Biochemist: A binder to this site has to cover hydrophobic side chains on the target's helices while satisfying the charged and polar groups among them. The target is a thiamine-binding protein domain-containing protein from Bacillota, possibly just one domain of it.

Target sequence: MTKINASIAVQVLPMTADKEDIIRIVDHVIAYIEASGVTYQVGAFESTLEGDYDKLMTVLKALPLVAAEITDIPVMLYTKINMVPNGEVLTIAQKTDKYL

Starting minibinder: SRQKELVAELKREAADGDNTLAELKRLAKRASKAFSGVAYKHNDKRAKKAVVELSVASVAAKSESEKDKVKSALLTFLDAVEPLLDELKAAQ

Here is the predicted structure of the unmutated complex.
């Protein structure tokens, strides 16, 4: 079973006004997150990922590199990291299910 | 067409047995930059999966022993986008 000791928010922001390029690049990064196997949820501003801290840091490190595979446009990566050293974080479901 | 000629050229370059991992990664970036737009604009499931797998393989590969993985992903992606070049013309 995967330890859920961390939760991160990530936003890859391509530095362009071209909306078609923004969507293409963001969709590609989200598809990479899905392929990584981590539990995630896409929000309007950012994606939330949860799981083992070391696994999440491996995914986080890759996000700008994955974007760079399909664009030369500079990208900004914004992130928030929540980690519990000897325990678990509140899961995405625990945070959101009562509002669905 | 010019786009089909580029696909054929990239396939020939990828097939070169002397490519290093670095050269295959460079070809992967060229192919992805040239044709990822076709995959996403068409919303084509096969081509979108292929370009993601190419990016995964390219980013993950760190030794020469992994270069065949990048080569295979690159050729798979090029095969997936080639028929979309004809459909794009027909839709216009």
């Amino acid at each position: 079973m995967t330890k859920i000791n961390a939760s991160i928010a990530v936003q890859v922001l391509p530095m362009t006004a071209d909306k078609e390029d923004i969507i293409r690049i963001v969709d590609h990064v989200i598809a990479y997150i899905e392929a990584s196997g981590v539990t995630y949820q896409v929000g309007a501003f950012e994606s939330t990922l949860e799981g083992d801290y070391d696994k999440l840091m491996t995914v986080l490190k890759a996000l700008p590199l994955v974007a760079a595979e399909i664009t030369d446009i500079p990208v900004m990566l914004y992130t928030k990291i929540n980690m519990v050293p000897n325990g678990e974080v509140l899961t995405i479901a625990q945070k959101t299910d009562k509002y669905l | 067409s010019r786009q089909k000629e580029l696909v054929a050229e990239l396939k020939r370059e990828a097939a070169d047995g002397d490519n290093t991992l670095a050269e295959l990664k460079r070809l992967a970036k060229r192919a992805s930059k040239a044709f990822s737009g076709v995959a996403y604009k068409h919303n084509d499931k096969r081509a979108k999966k292929a370009v993601v797998e190419l990016s995964v393989a390219s980013v993950a590969a760190k030794s020469e022993s992994e270069k065949d993985k990048v080569k295979s992903a690159l050729l798979t992606f090029l095969d997936a986008v080639e028929p979309l070049l004809d459909e794009l013309k027909a839709a216009q």

Structural biologist: Every structure and outcome here is computed from models of the interface, and none is measured. Each mutant is compared with the reference, the best design up to that point.

Biochemist: Binder Lys33 forms a salt bridge with target Asp72 and touches Ile70 and Thr71. Binder Ser36 hydrogen-bonds to target Arg24 and also meets Ile70. What does K33R+S36R do?

Structural biologist: It is predicted to destabilize the complex greatly. No reliable binding pose emerges, so I can only infer that the arginines crowd the site or repel target Arg24.

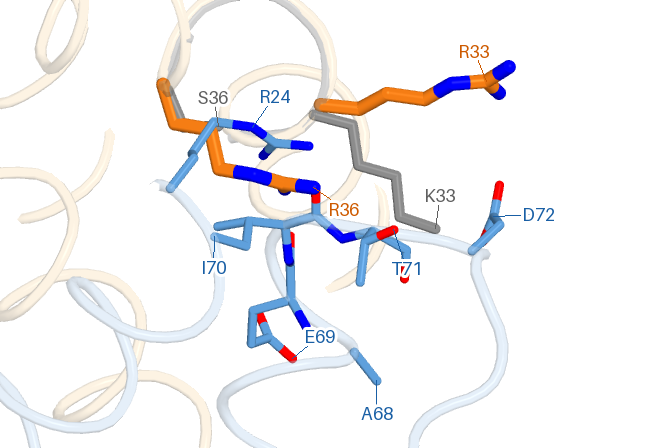
K33R+S36R is overlaid on the reference pose near target Arg24, Ile70 and Asp72, with old side chains gray, new ones orange and target residues blue. In every panel, a dashed line is a polar contact in that particular model; the text counts only contacts that most of the models share.

Biochemist: Binder Tyr40 and Ser55 both hydrogen-bond to target His28. The tyrosine also lies against target Arg24 and Asp27, the serine against Glu69. How does Y40F+S55N fare?

Structural biologist: It underperforms badly in silico, and its placement is uncertain. Losing both hydroxyls may leave target His28 without a well-positioned partner.

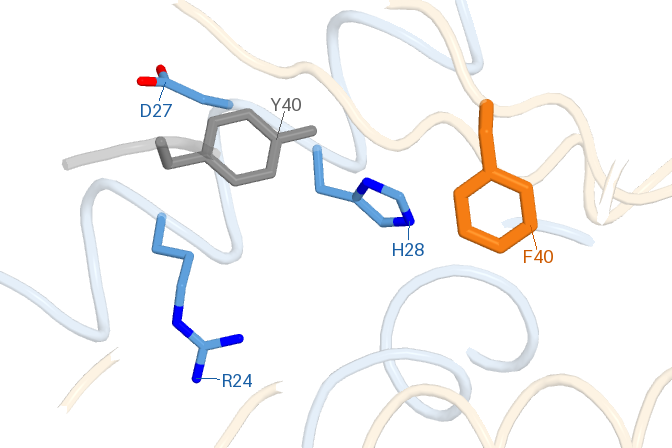
Y40F is overlaid on the reference pose beside target Arg24, Asp27 and His28.

Biochemist: K33R+S65E changes the lysine paired with target Asp72, plus binder Ser65, which makes no consistent target contact. What happens?

Structural biologist: The pair is predicted to be damaging, with no dependable pose. Arginine keeps the charge, so shape may matter at binder position 33, though S65E could also contribute.

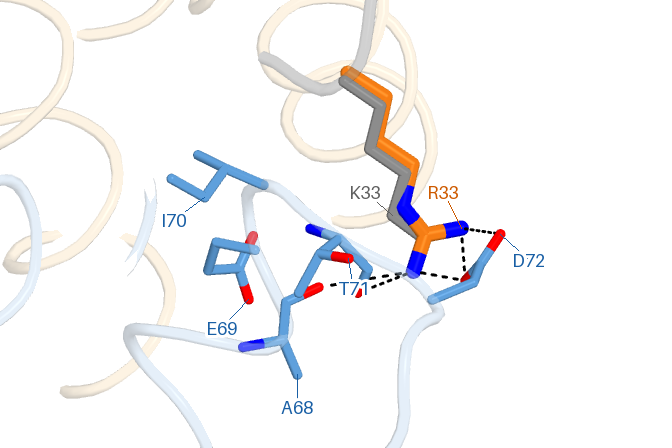
K33R is shown near target Ile70, Thr71 and Asp72.

Biochemist: And K33Q+S55G, which changes the binder's partners for target Asp72 and His28?

Structural biologist: That is predicted to be severely damaging. The new contacts are unresolved, but glutamine cannot form a salt bridge, and glycine lacks a hydroxyl and may loosen the helix.

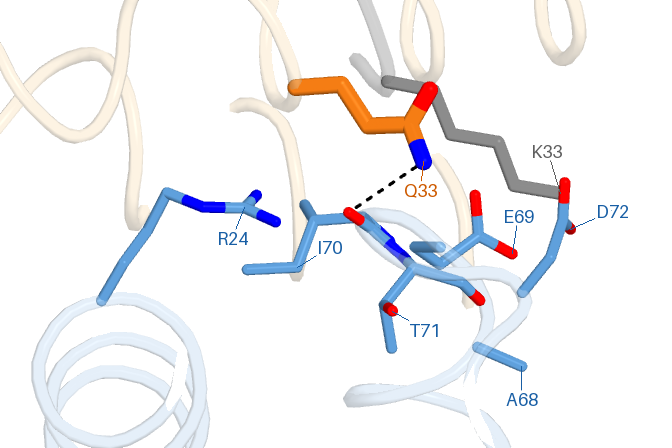
K33Q is shown with target Arg24 and the stretch from Ala68 to Asp72.

Biochemist: Binder Lys29 rests against target Glu69. What about K29G+Y40F, which also alters the tyrosine bonded to target His28?

Structural biologist: It is predicted to destabilize the complex strongly, and cannot be placed with confidence. Both mutants containing Y40F do badly, which suggests the hydroxyl matters, but neither isolates it.

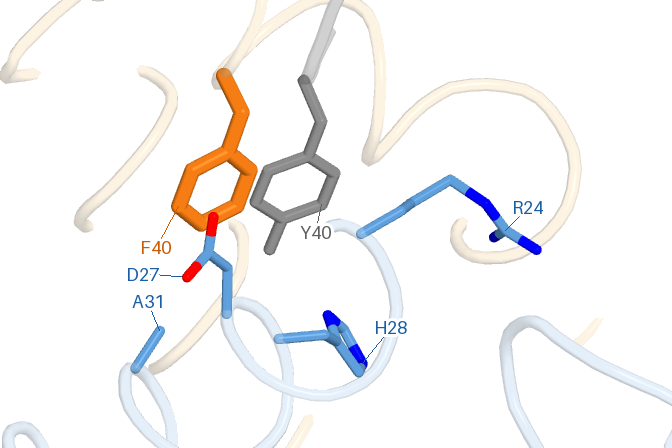
Y40F appears beside target Arg24, Asp27, His28 and Ala31.

Biochemist: Binder Gly37 only grazes target Arg24, while binder Ser58 hydrogen-bonds to target Glu69. What does G37T+S58R give?

Structural biologist: It underperforms by a wide margin in silico, without a trustworthy pose. Arginine may not fit where serine bonds, and branched threonine may suit the helix poorly.

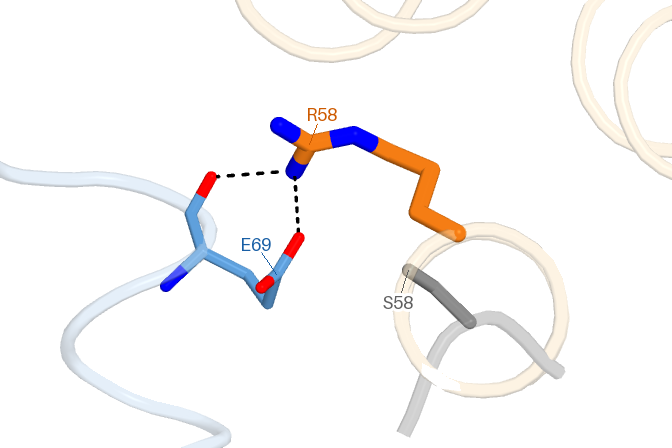
S58R is shown beside target Glu69.

Biochemist: Binder Val56 contacts target Tyr32. How about V56I+S58R, again replacing the serine bonded to target Glu69?

Structural biologist: This mutant is predicted to be damaging. Its binding geometry is unclear, and added bulk at either position could be responsible.

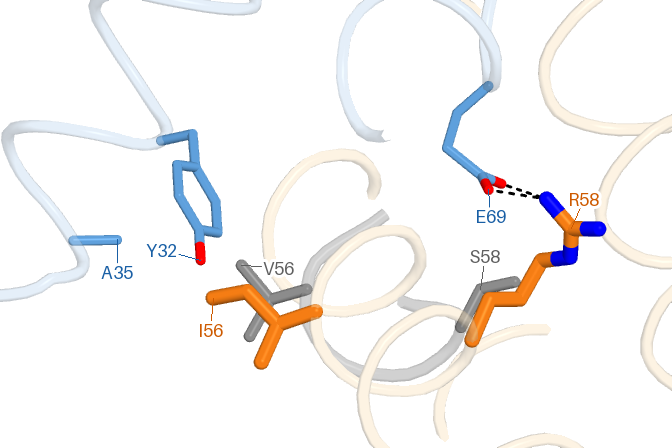
V56I+S58R is shown with target Tyr32, Ala35 and Glu69.

Biochemist: K33Q+S58N puts amides in place of the binder's partners for target Asp72 and Glu69. What is the result?

Structural biologist: It is predicted to destabilize the complex. With no settled pose, my inference is that amides reproduce the lysine's salt bridge or the serine's hydrogen bond poorly.

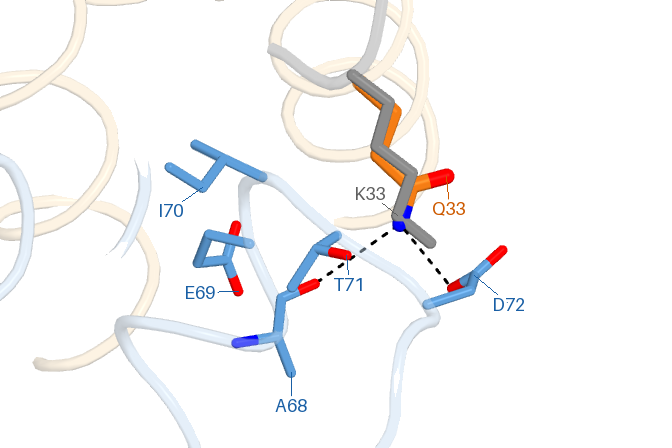
K33Q appears near target Glu69, Ile70 and Asp72.

Biochemist: What does S58R do alone, opposite target Glu69?

Structural biologist: It underperforms in silico, again without a clear pose. A complementary charge is apparently not enough, and the position probably suits a short hydrogen-bond donor. The larger loss with G37T+S58R suggests that threonine adds a cost there.

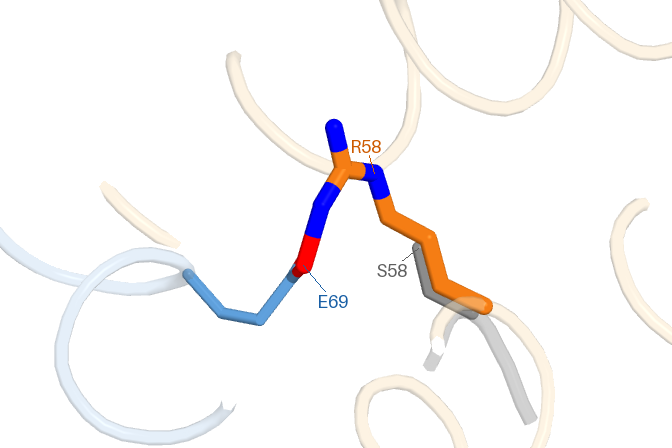
The single mutation S58R is shown with target Glu69.

Biochemist: Binder Val52 sits against target Ala31. What about V52W?

Structural biologist: It is predicted to be damaging. The contacts cannot be assigned, but an indole may be too large where the helices approach closely.

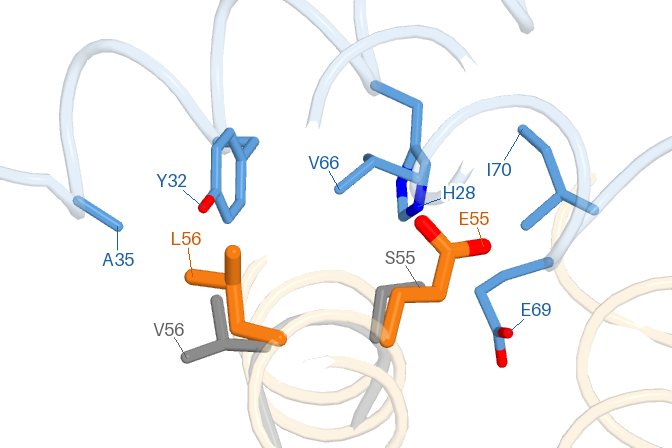
S55E+V56L is overlaid on the reference pose near target His28, Tyr32 and Glu69.

Biochemist: And S55E+V56L, where binder Ser55 bonds to target His28 and touches Glu69, and binder Val56 meets target Tyr32?

Structural biologist: That pair is predicted to be highly damaging, and its pose is unreliable. Glutamate could be repelled by target Glu69, although leucine's share cannot be separated.

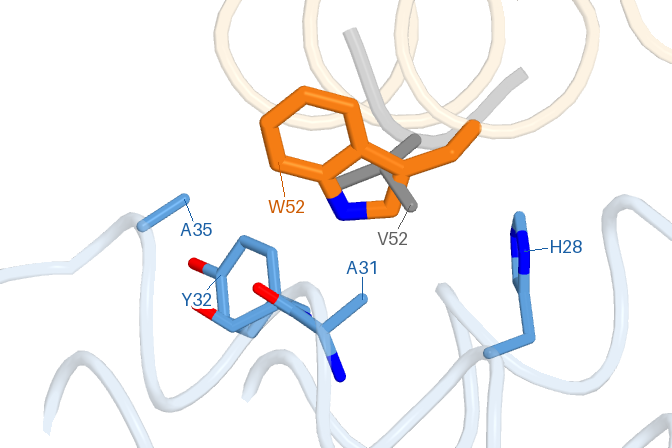
V52W is shown with target His28, Ala31, Tyr32 and Ala35.

Biochemist: G37R puts a long, charged side chain where binder Gly37 hardly reaches target Arg24. How does it compare?

Structural biologist: It is predicted to stabilize the complex greatly, and becomes the reference. Binder Arg37 forms a salt bridge with target Asp21 and lies along Arg24, while binder Val52 gains contact with target His28. The bridge and packing apparently outweigh having two positive charges close together. Replacing glycine may also steady the helix.

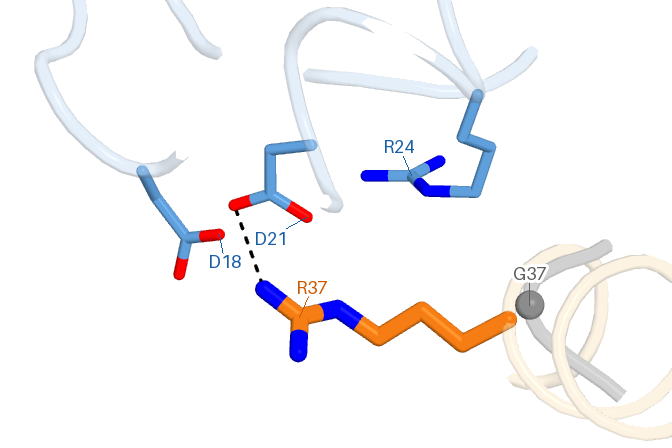
G37R is shown near target Asp18, Asp21 and Arg24.

Biochemist: What if R37H replaces that arginine, with its contacts to target Asp21 and Arg24?

Structural biologist: It underperforms in silico, so the arginine stays. Histidine makes no salt bridge and only brushes target Arg24. Binder Val52 loses target His28, though binder Tyr40 gains contact with target Asp27. Reach and positive charge both seem useful here.

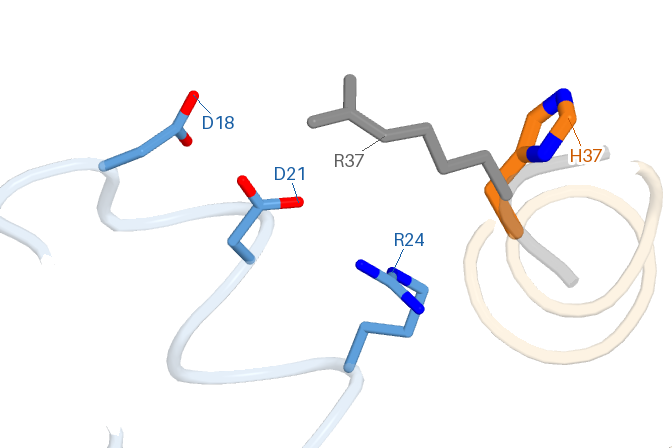
R37H is shown near target Asp18, Asp21 and Arg24.

Biochemist: Binder Val59 nestles against target Leu65, Val66 and Glu69. What about S55P+V59M, which also replaces the serine bonded to target His28?

Structural biologist: It is predicted to destabilize the complex severely, leaving no credible pose. Proline probably distorts the binder's third helix, and methionine may overfill the valine's space.

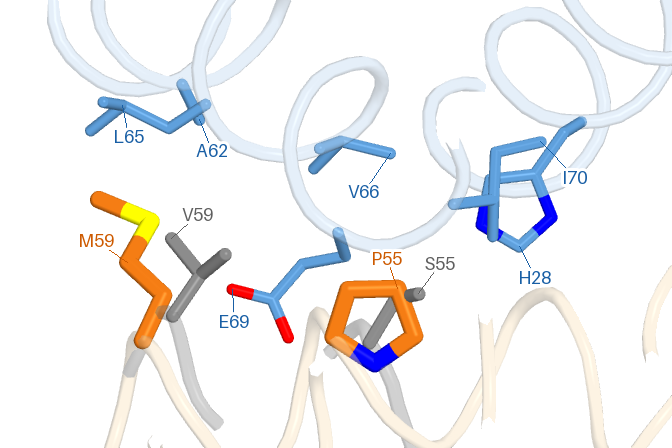
S55P+V59M is overlaid on the reference pose near target His28, Leu65, Val66 and Glu69.

Biochemist: Neither Ala8 nor Ala60 of the binder consistently touches the target. What does A8D+A60E do?

Structural biologist: It is predicted to be tolerated, with essentially no change, and is not carried forward. Neither acid finds a steady partner on the target, which probably explains this.

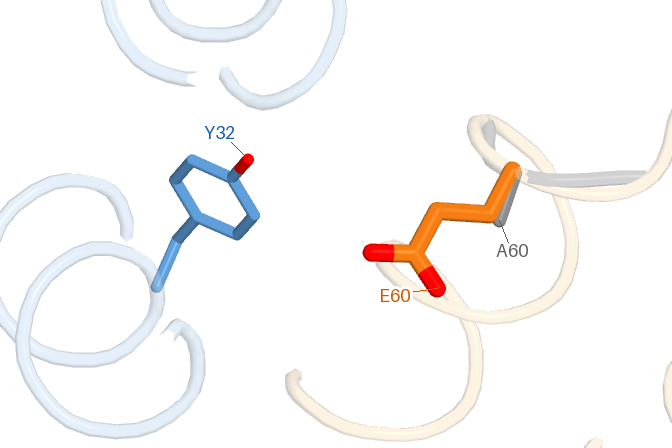
A60E is shown with target Tyr32.

Biochemist: Binder Glu53 has no lasting target contact, and binder Val56 leans on target Tyr32. How does E53M+V56K fare?

Structural biologist: It outperforms the reference in silico and takes its place. Binder Lys56 contacts both Tyr32 and Ala35 of the target, while binder Met53 just skims that alanine. Lysine's long hydrocarbon stem may cover more surface, but the mutations come together, so neither gets sole credit.

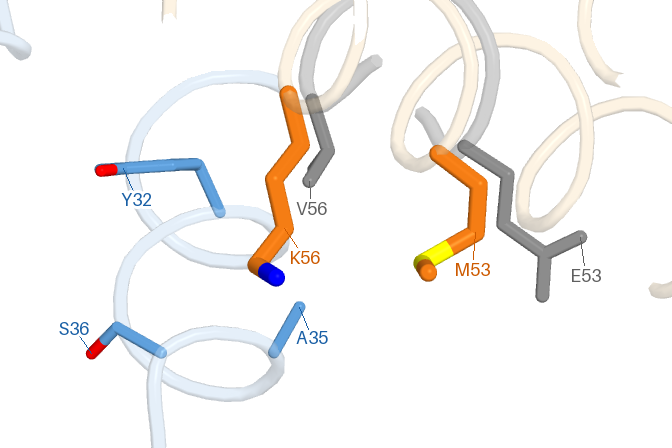
E53M+V56K is shown with target Tyr32, Ala35 and Ser36.

Biochemist: Binder Val51 touches target His28, and binder Ala60 has no steady partner. What about V51L+A60E?

Structural biologist: It is predicted to be advantageous and becomes the reference. Binder Leu51 spans target His28 and Ile70, binder Glu60 hydrogen-bonds to target Tyr32, and binder Tyr40 picks up contact with target Asp27. Leucine may fill a gap between the target's helices. The glutamate makes no such bond in A8D+A60E, so its role seems to depend on its surroundings.

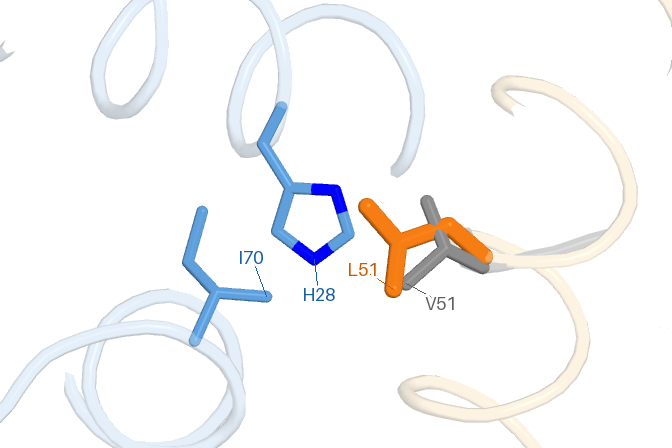
V51L is shown with target His28 and Ile70.

Biochemist: What does K29N do to the binder lysine resting on target Glu69?

Structural biologist: It is predicted to be tolerated, about level with the reference, which stays. Asparagine makes only glancing contact with target Ala68 and Glu69, suggesting that the lysine's packing contributes little.

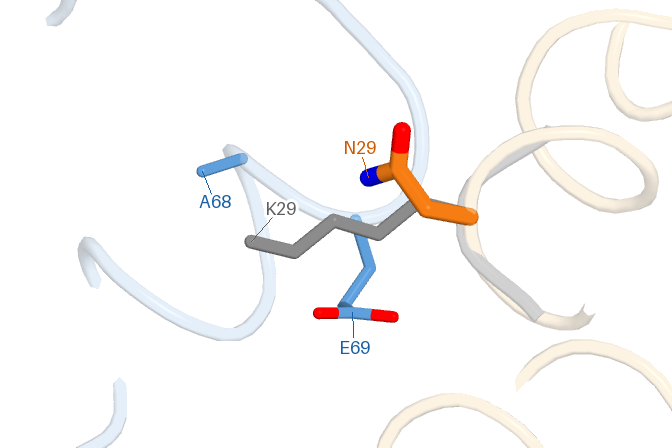
K29N is shown beside target Ala68 and Glu69.

Biochemist: And K29H+E60R, changing that same lysine and the glutamate bonded to target Tyr32?

Structural biologist: It is predicted to be very damaging. Binder His29 touches target Glu69 and hydrogen-bonds to its backbone, but binder Arg60 meets target Ala35 instead of bonding to Tyr32. Binder Lys33 loses contact with target Glu69, and binder Val52 with target His28 and Tyr32. The interface may shift enough to outweigh the new bond, though neither mutation is isolated.

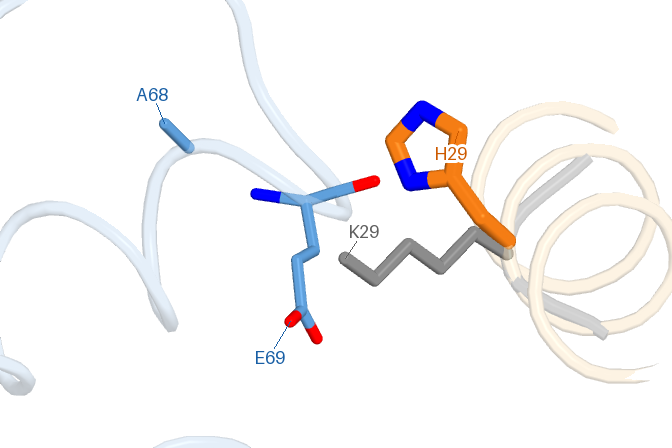
K29H is shown near target Ala68 and Glu69, with the reference binder overlaid on the mutant's pose.

Biochemist: Which design ranks highest overall?

Structural biologist: The one carrying G37R+V51L+E53M+V56K+A60E. It far outperforms the starting design in silico, and its interface is modelled with confidence.

Its sequence: SRQKELVAELKREAADGDNTLAELKRLAKRASKAFSRVAYKHNDKRAKKALVMLSKASVEAKSESEKDKVKSALLTFLDAVEPLLDELKAAQ

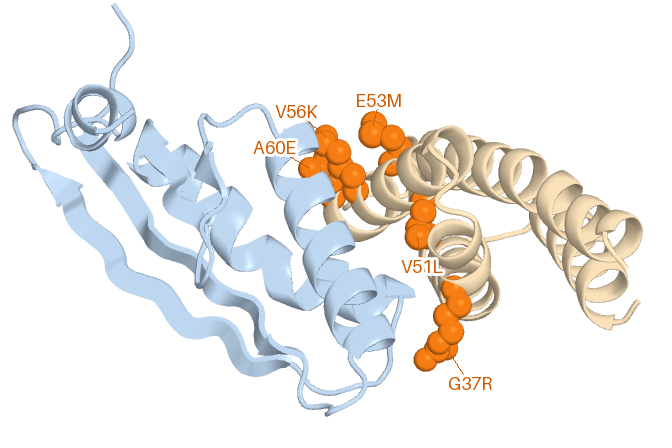
The whole final complex is shown with the target pale blue, the binder pale orange and side chains that differ from the start as orange spheres.

Biochemist: So what does this target want from a binder?

Structural biologist: On the binder's second helix, the predictions favor positive side chains that reach target acids: Lys33 for target Asp72 and, most clearly, Arg37 for target Asp21. Small binder serines at 32 and 36 sit against target Ile70, and binder Tyr40 covers target Arg24 and Asp27 while bonding to the His28 backbone.

On the third helix, they favor short hydroxyl side chains at 55 and 58, for target His28 and Glu69. Around these, medium-sized aliphatic residues, binder Leu51, Val52 and Val59, supply the packing, while binder Lys56 and Glu60 engage target Tyr32.

They disfavor tryptophan at binder position 52, arginine at 58, and glycine or histidine in place of Arg37. Replacing binder Lys33, Tyr40 or Ser55 also looks risky, though that evidence comes only from paired mutations. Overall, the predictions favor keeping the central polar contacts intact and using long, charged side chains at the edges.